# Minibinder design against an Emmonsia crescens Kp4 domain protein

The target is the killer toxin Kp4 domain-containing protein from Emmonsia crescens.

Target sequence: MKLSVVLPLVFALFAASENANRNCWGDGKCQQHGCQLEVLKKKIYGKKGGLFKIWKEGTELACCGDGEERLCAYTEKDMSMTDVTGALVNLLELGCRRCGQYDGLIIKA

Starting binder sequence: QDAAVDPATEAQLKEYEAQLEKYEEKLKKNPSDVKTKRKVAKIAKKVEKQGKPSKSRARVVKKLEKLMDRMMA

Structure prediction before any mutation:
Amino acid sequence: MKLSVVLPLVFALFAASENANRNCWGDGKCQQHGCQLEVLKKKIYGKKGGLFKIWKEGTELACCGDGEERLCAYTEKDMSMTDVTGALVNLLELGCRRCGQYDGLIIKA
Amino acid sequence: QDAAVDPATEAQLKEYEAQLEKYEEKLKKNPSDVKTKRKVAKIAKKVEKQGKPSKSRARVVKKLEKLMDRMMA
């Protein structure tokens, strides 16, 4: 039996291990040059309200860049700045440069 | 007013305060220490959930805010 059949199956299993709520996925604009997560992070954290303020589901927290370079952060559920900060740290740990999602925080172009 | 905090909660807050001092030193030596940043964020969530006002909690919150400003700068 050839290893070529086993390799595609094993690769699919590794790919399926990514969590739908914890990834760097996004559309094709996410692969284009533009504002990056590190820059957006600073704008998100600059918002007023203190560490325990809660943003409602569906809030546009911040954006950076213009036009085709734009990158924005959204809440998919009610989230405190504590939740948002933790999600941002984890997104950067995953290696996300622009787009991604982590436990309710959505970054998209 | 500090009168509503039980001894177990007070001990926990003091432990968080000590841990945050340790993490502050780690982040000064290695600002890119993602594992330490994650631990700070976890303590912040635990303090948020603890919820009961006290002088000890206020000190921990101030230290958290200082550390998170550093982490997100």

All structures and binding effects described here are computed, and none has been measured.

## Round 1: K37→I, A44→H and M71→H

In the starting binder, K37 and A44 of helix 2 rest against target V89 and T82, respectively, while M71 of helix 3 grazes target K41, T85 and V89. The predicted effect of K37→I, A44→H and M71→H together is strongly unfavorable for binding.

The variant has no reliable bound arrangement, so its contacts are unknown. Histidine may be too bulky for the space beside target T82, but any of the changes could be responsible. The starting design is kept.

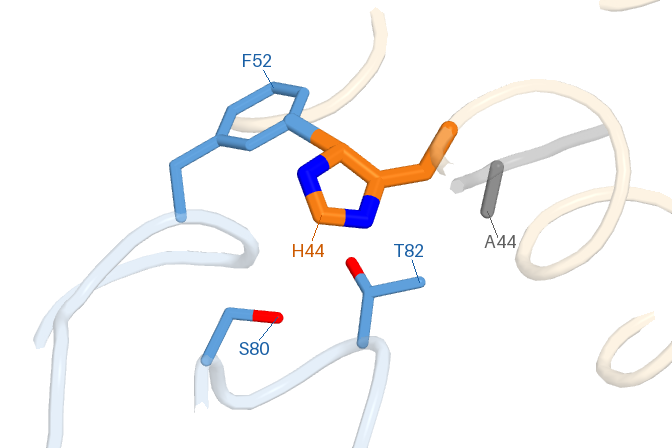
Binder change A44→H near target F52, S80 and T82, with the old side chain in gray, the new one in orange and target residues in blue. Only one of the repeated predictions is pictured each time, with dashes for its possible hydrogen bonds; the description keeps to bonds found in a majority of the models.

## Round 2: V34→N, R57→F and D69→G

Binder V34, in helix 2, lies against target E93. In helix 3, R57 brushes target F52, and D69 both contacts and hydrogen-bonds to target Y45. The variant carrying V34→N, R57→F and D69→G is predicted to bind far more weakly than the best design so far.

Its position on the target is uncertain. Glycine removes the side chain that meets Y45 and tends to destabilize helices, although the loss cannot be assigned to one change. All three are dropped.

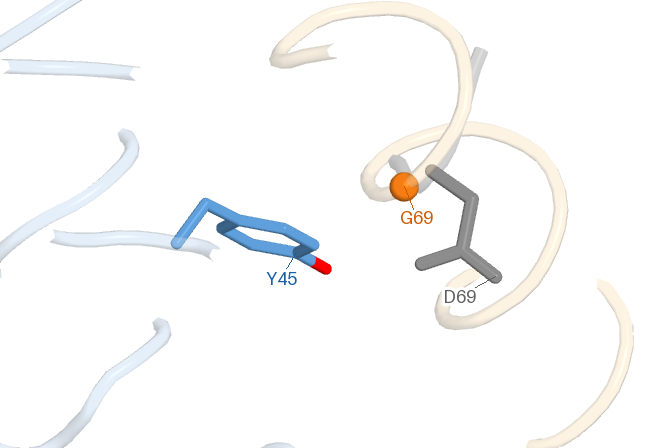
Binder change D69→G beside target Y45.

## Round 3: K45→E and A73→E

Binder K45, in helix 2, forms a salt bridge with target D83, and the terminal A73 lightly touches target K41 and K42. The modeled complex suggests that K45→E with A73→E greatly loosens binding.

Binder E45 makes no lasting contact, and E73 remains only marginally in touch with the two target lysines. Replacing a positive charge with a negative one near D83 is the likelier cause, though it is not tested alone. Neither change is kept.

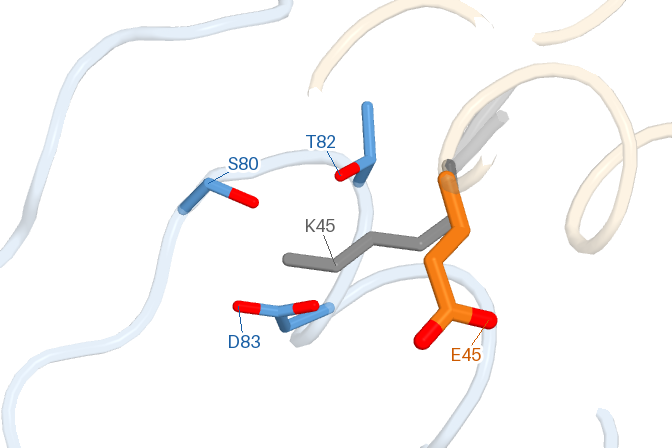
Binder change K45→E near target S80, T82 and D83.

## Round 4: A44→V

Binder A44 sets its methyl group against T82, on a target helix. On its own, A44→V is predicted to be highly unfavorable for binding.

No dependable complex emerges. Valine branches close to the backbone and probably crowds a spot where the two helices approach closely, which would also fit the result with histidine in round 1. Alanine stays.

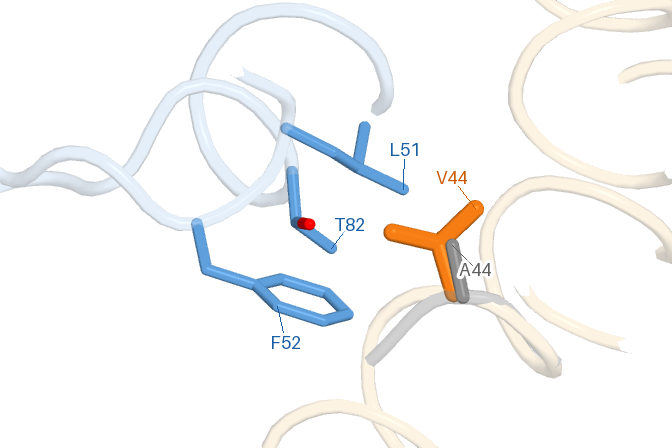
Binder change A44→V, with the variant overlaid on the earlier design's pose, near target L51, F52 and T82.

## Round 5: L64→K

Binder L64, in helix 3, makes a hydrophobic contact with L51 in a target loop. In predicted binding, the L64→K variant falls far below the best design so far.

The model cannot place this variant with confidence. Lysine probably brings a charge into a nonpolar contact, where shedding its surrounding water is costly. The change is discarded.

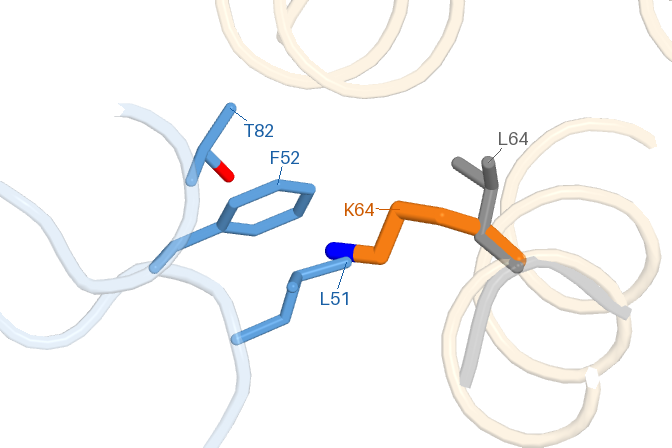
Binder change L64→K, with the variant superposed on the earlier design's pose, near target L51, F52 and T82.

## Round 6: D69→E

Binder D69 lies against target Y45 and hydrogen-bonds to it; D69→E keeps the charge and lengthens the side chain. The model suggests that binding is essentially unchanged.

E69 only skims Y45, and binder M68 also loses its contact with that ring. The tolerance of these losses implies that the aspartate's hydrogen bond is not essential. The starting design remains the best so far.

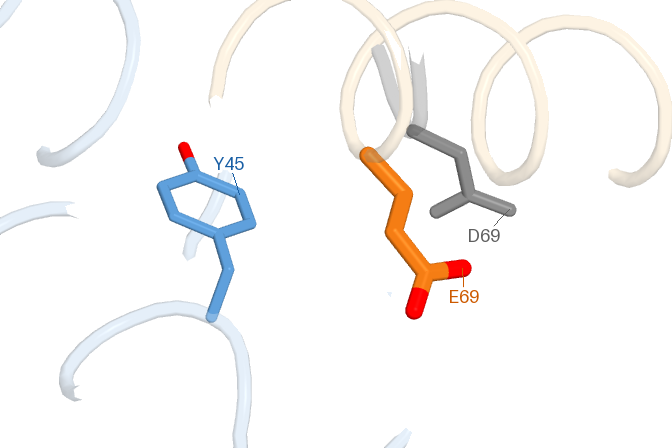
Binder change D69→E beside target Y45.

## Round 7: R38→F, E48→V and D69→E

Binder R38, in helix 2, forms a salt bridge with target E93. E48, in the same helix, contacts target F52, hydrogen-bonds to S80 and sits near the like-charged D83, while binder D69 engages target Y45. Combined, R38→F, E48→V and D69→E have a strongly unfavorable predicted effect.

The bound geometry is unresolved. Because D69→E is neutral alone, suspicion falls on the other two changes, each of which replaces a polar interaction partner with a nonpolar side chain. None is carried forward.

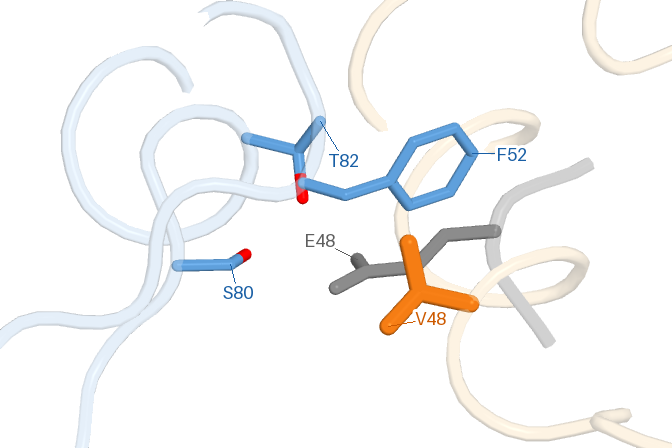
Binder change E48→V near target F52, S80 and T82.

## Round 8: V61→I, M68→F and M72→F

Along binder helix 3, V61 contacts target F52, M68 contacts Y45, L51 and T85, and M72 contacts K41, Y45 and T85. The variant with V61→I, M68→F and M72→F roughly matches the best design so far in predicted binding.

I61 and F68 keep the same partners, and F72 additionally reaches target L88 and V89. This surface appears to accept larger hydrophobic groups, but the wider contact brings no net gain. The starting design is retained.

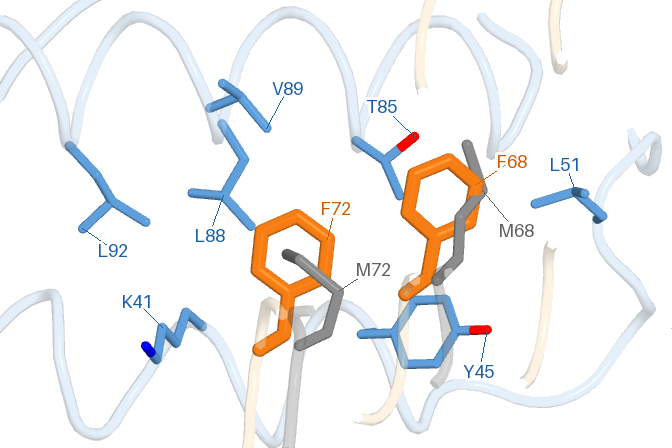
Binder changes M72→F and M68→F among target K41, Y45, L51, T85, L88, V89 and L92.

## Round 9: L64→I

Binder L64 rests against target L51; L64→I moves the side chain's branch point nearer the backbone. The modeled complex suggests that this tightens binding.

I64 still meets L51, so the contacts alone do not explain the gain. Isoleucine may fit the leucine more snugly while preserving the nonpolar character that lysine disrupted. This variant becomes the best design so far.

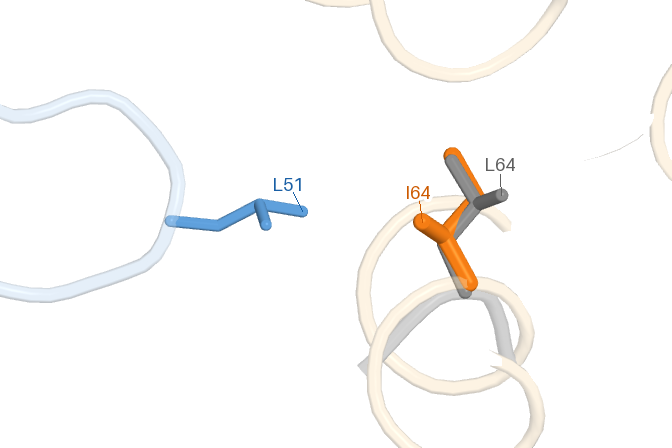
Binder change L64→I beside target L51.

## Round 10: M68→F

Binder M68 lies among target Y45, L51 and T85. Made alone in the I64 design, M68→F is predicted to be neutral for binding.

The ring keeps those partners and adds target T82. Either a flexible or an aromatic hydrophobic side chain seems able to fill this site. The change is not adopted in this round.

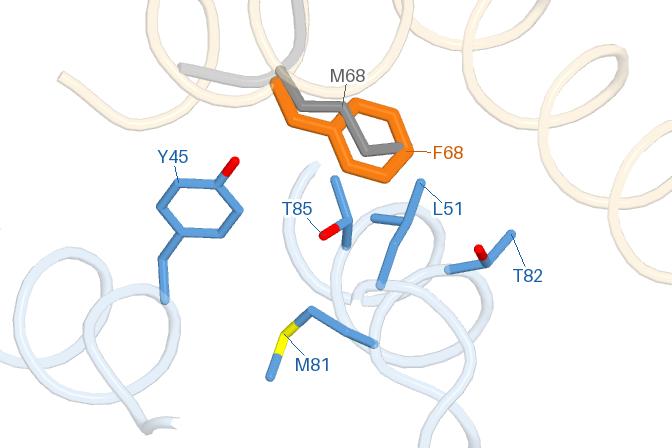
Binder change M68→F among target Y45, L51, M81, T82 and T85.

## Round 11: R57→E

Binder R57, in helix 3, has only glancing contact with target F52. The R57→E variant is predicted to bind much more weakly than the best design so far.

E57 touches F52 just as lightly, leaving the loss unexplained by contacts. The positive charge or long side chain of arginine may matter, since neither survives here or in the phenylalanine variant of round 2. Arginine is kept.

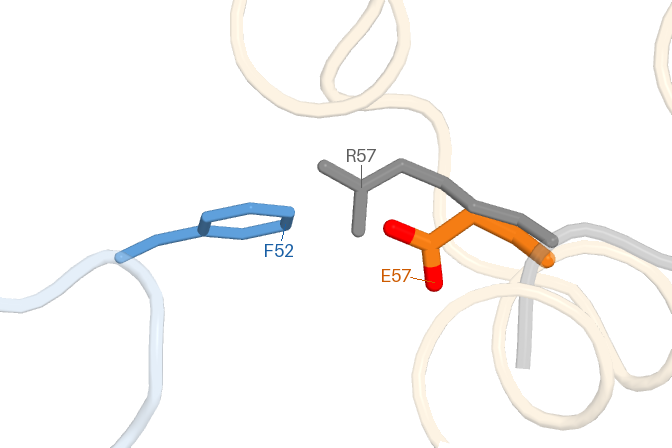
Binder change R57→E beside target F52.

## Round 12: E65→M

In the best design so far, binder E65 of helix 3 grazes target Y45 and L51. Modeling indicates that E65→M loosens binding substantially.

The variant finds no convincing position on the target. Such light contacts do not account for so large an effect, though glutamate may serve a polar role at this loop that methionine cannot. The change is dropped.

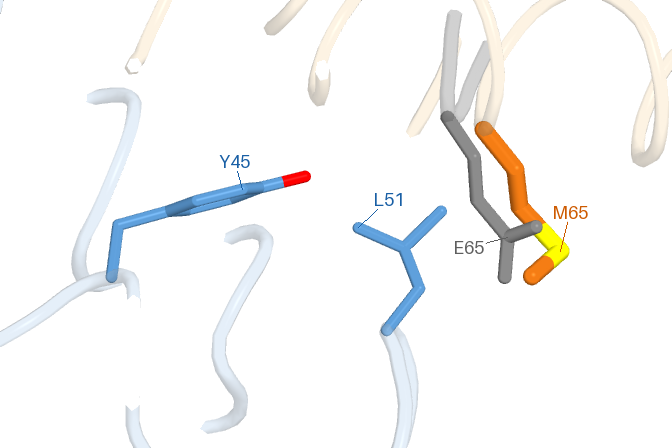
Binder change E65→M near target Y45 and L51.

## Round 13: A41→V, M68→F and D69→P

Binder A41, in helix 2, just reaches target G86, and M68 contacts target Y45, L51 and T85. Binder D69 lies against Y45 and hydrogen-bonds to it, including through the backbone. The predicted effect of A41→V, M68→F and D69→P together is favorable for binding.

V41 now sits against G86, F68 extends to target M81 and T82, and P69 meets Y45 without hydrogen bonds. Elsewhere, binder V61 gains contact with target L51, E65 hydrogen-bonds to the L51 backbone, and M72 exchanges target T85 for L88. Binder K45 loses its salt bridge to target D83, and E48 no longer sits close to that like charge.

Valine plausibly fills the space above the target glycine, and proline offers a nonpolar ring to the tyrosine. M68→F is neutral alone, so the gain probably involves one of the other changes or the combination. All three are carried forward.

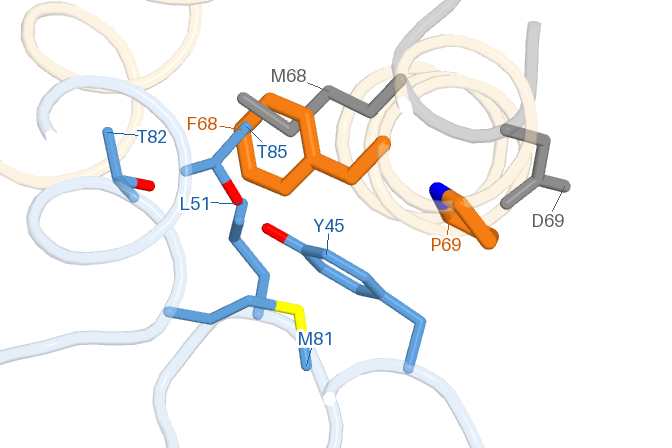
Binder changes M68→F and D69→P among target Y45, L51, M81, T82 and T85.

## Round 14: A44→E and K45→F

Binder A44 and K45 now both rest against target T82. With A44→E and K45→F, predicted binding falls far short of the best design so far.

No trustworthy complex is obtained. As in rounds 1 and 4, a larger residue at position 44 accompanies a large loss, consistent with crowding, although K45→F may contribute. Both changes are discarded.

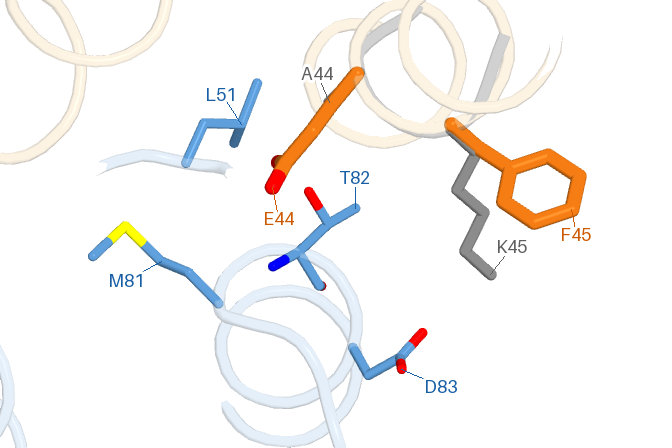
Binder changes A44→E and K45→F, with the variant overlaid on the earlier design's pose, near target L51, M81, T82 and D83.

## Round 15: V41→P and E48→D

Binder V41 covers target G86, while E48 contacts target F52 and T82 and hydrogen-bonds to S80 and T82. The model suggests that V41→P with E48→D sharply weakens binding.

The binder's placement is again uncertain. Proline could distort the middle of helix 2, and aspartate may be too short to make the glutamate's hydrogen bonds; these effects are not separated. Neither change is kept.

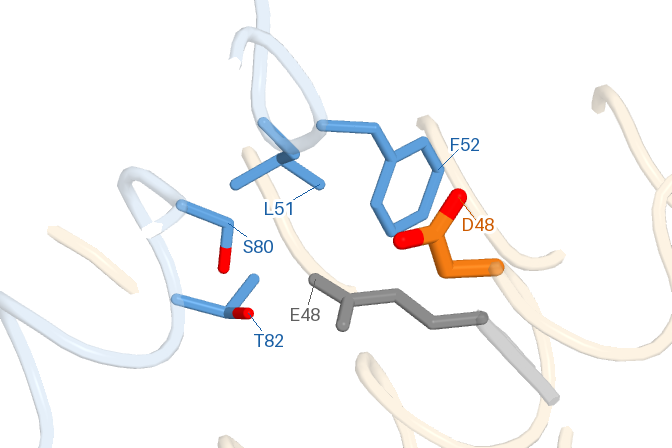
Binder change E48→D near target L51, F52, S80 and T82.

## Round 16: S56→T and V61→A

In binder helix 3, S56 has no persistent contact with the target, and V61 lies against target L51 and F52. Together, S56→T and V61→A are predicted to favor binding.

T56 likewise makes no lasting contact, and A61 keeps both partners, so the contacts offer no clear explanation. Alanine may stabilize the helix or let it settle closer to the loop, but a contribution from T56 cannot be excluded. Both changes are kept.

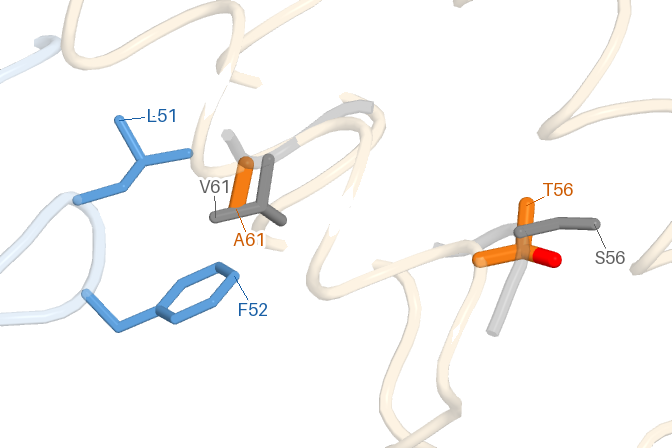
Binder changes V61→A and S56→T, shown with target L51 and F52.

## Final design

The round 16 variant is the best overall, carrying A41→V, S56→T, V61→A, L64→I, M68→F and D69→P. Its interface is modeled with confidence, and its predicted binding is far stronger than that of the starting design.

Final binder sequence: QDAAVDPATEAQLKEYEAQLEKYEEKLKKNPSDVKTKRKVVKIAKKVEKQGKPSKTRARVAKKIEKLFPRMMA

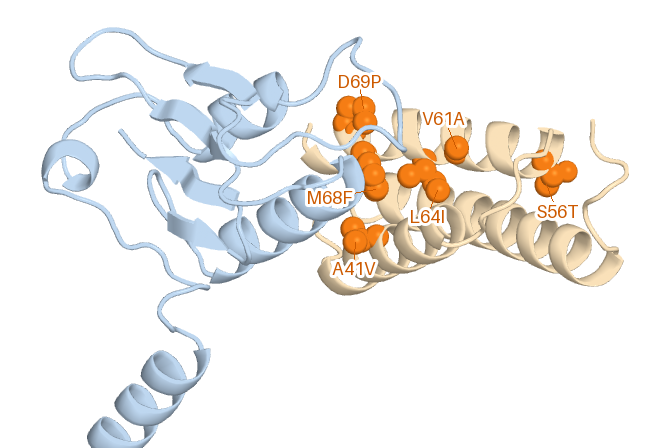
The whole final complex, with the target in pale blue, the binder in pale orange and side chains that differ from the start as orange spheres.

## What the target wants from a binder

The predictions favor nonpolar coverage of target Y45, L51 and F52 by binder helix 3. Isoleucine is preferred at binder position 64, against L51, and alanine suffices at 61. Methionine or phenylalanine suits position 68, and both are accommodated at 72, which reaches target K41, Y45, L88 and V89. Proline at 69 can contact Y45 without a hydrogen bond.

Along the target helix bearing T82 and G86, the predictions favor a close fit from binder helix 2. Alanine at 44 faces T82, and valine at 41 covers G86, although the valine's benefit is seen only in combination. Binder V34 and K37 extend the contact to target E93 and V89.

The favored design also keeps several charged binder residues. E48 hydrogen-bonds to target S80 and T82, E65 to the L51 backbone and R38 to N90, while R57 lies against F52 and K45 against T82.

The clearest changes to avoid, each with a large predicted loss on its own, are A44→V, L64→K, R57→E and E65→M. Combined changes also argue, less directly, against other bulky residues at 44, an acid at 45, proline at 41 and replacing E48. Wider contact alone does not ensure stronger predicted binding.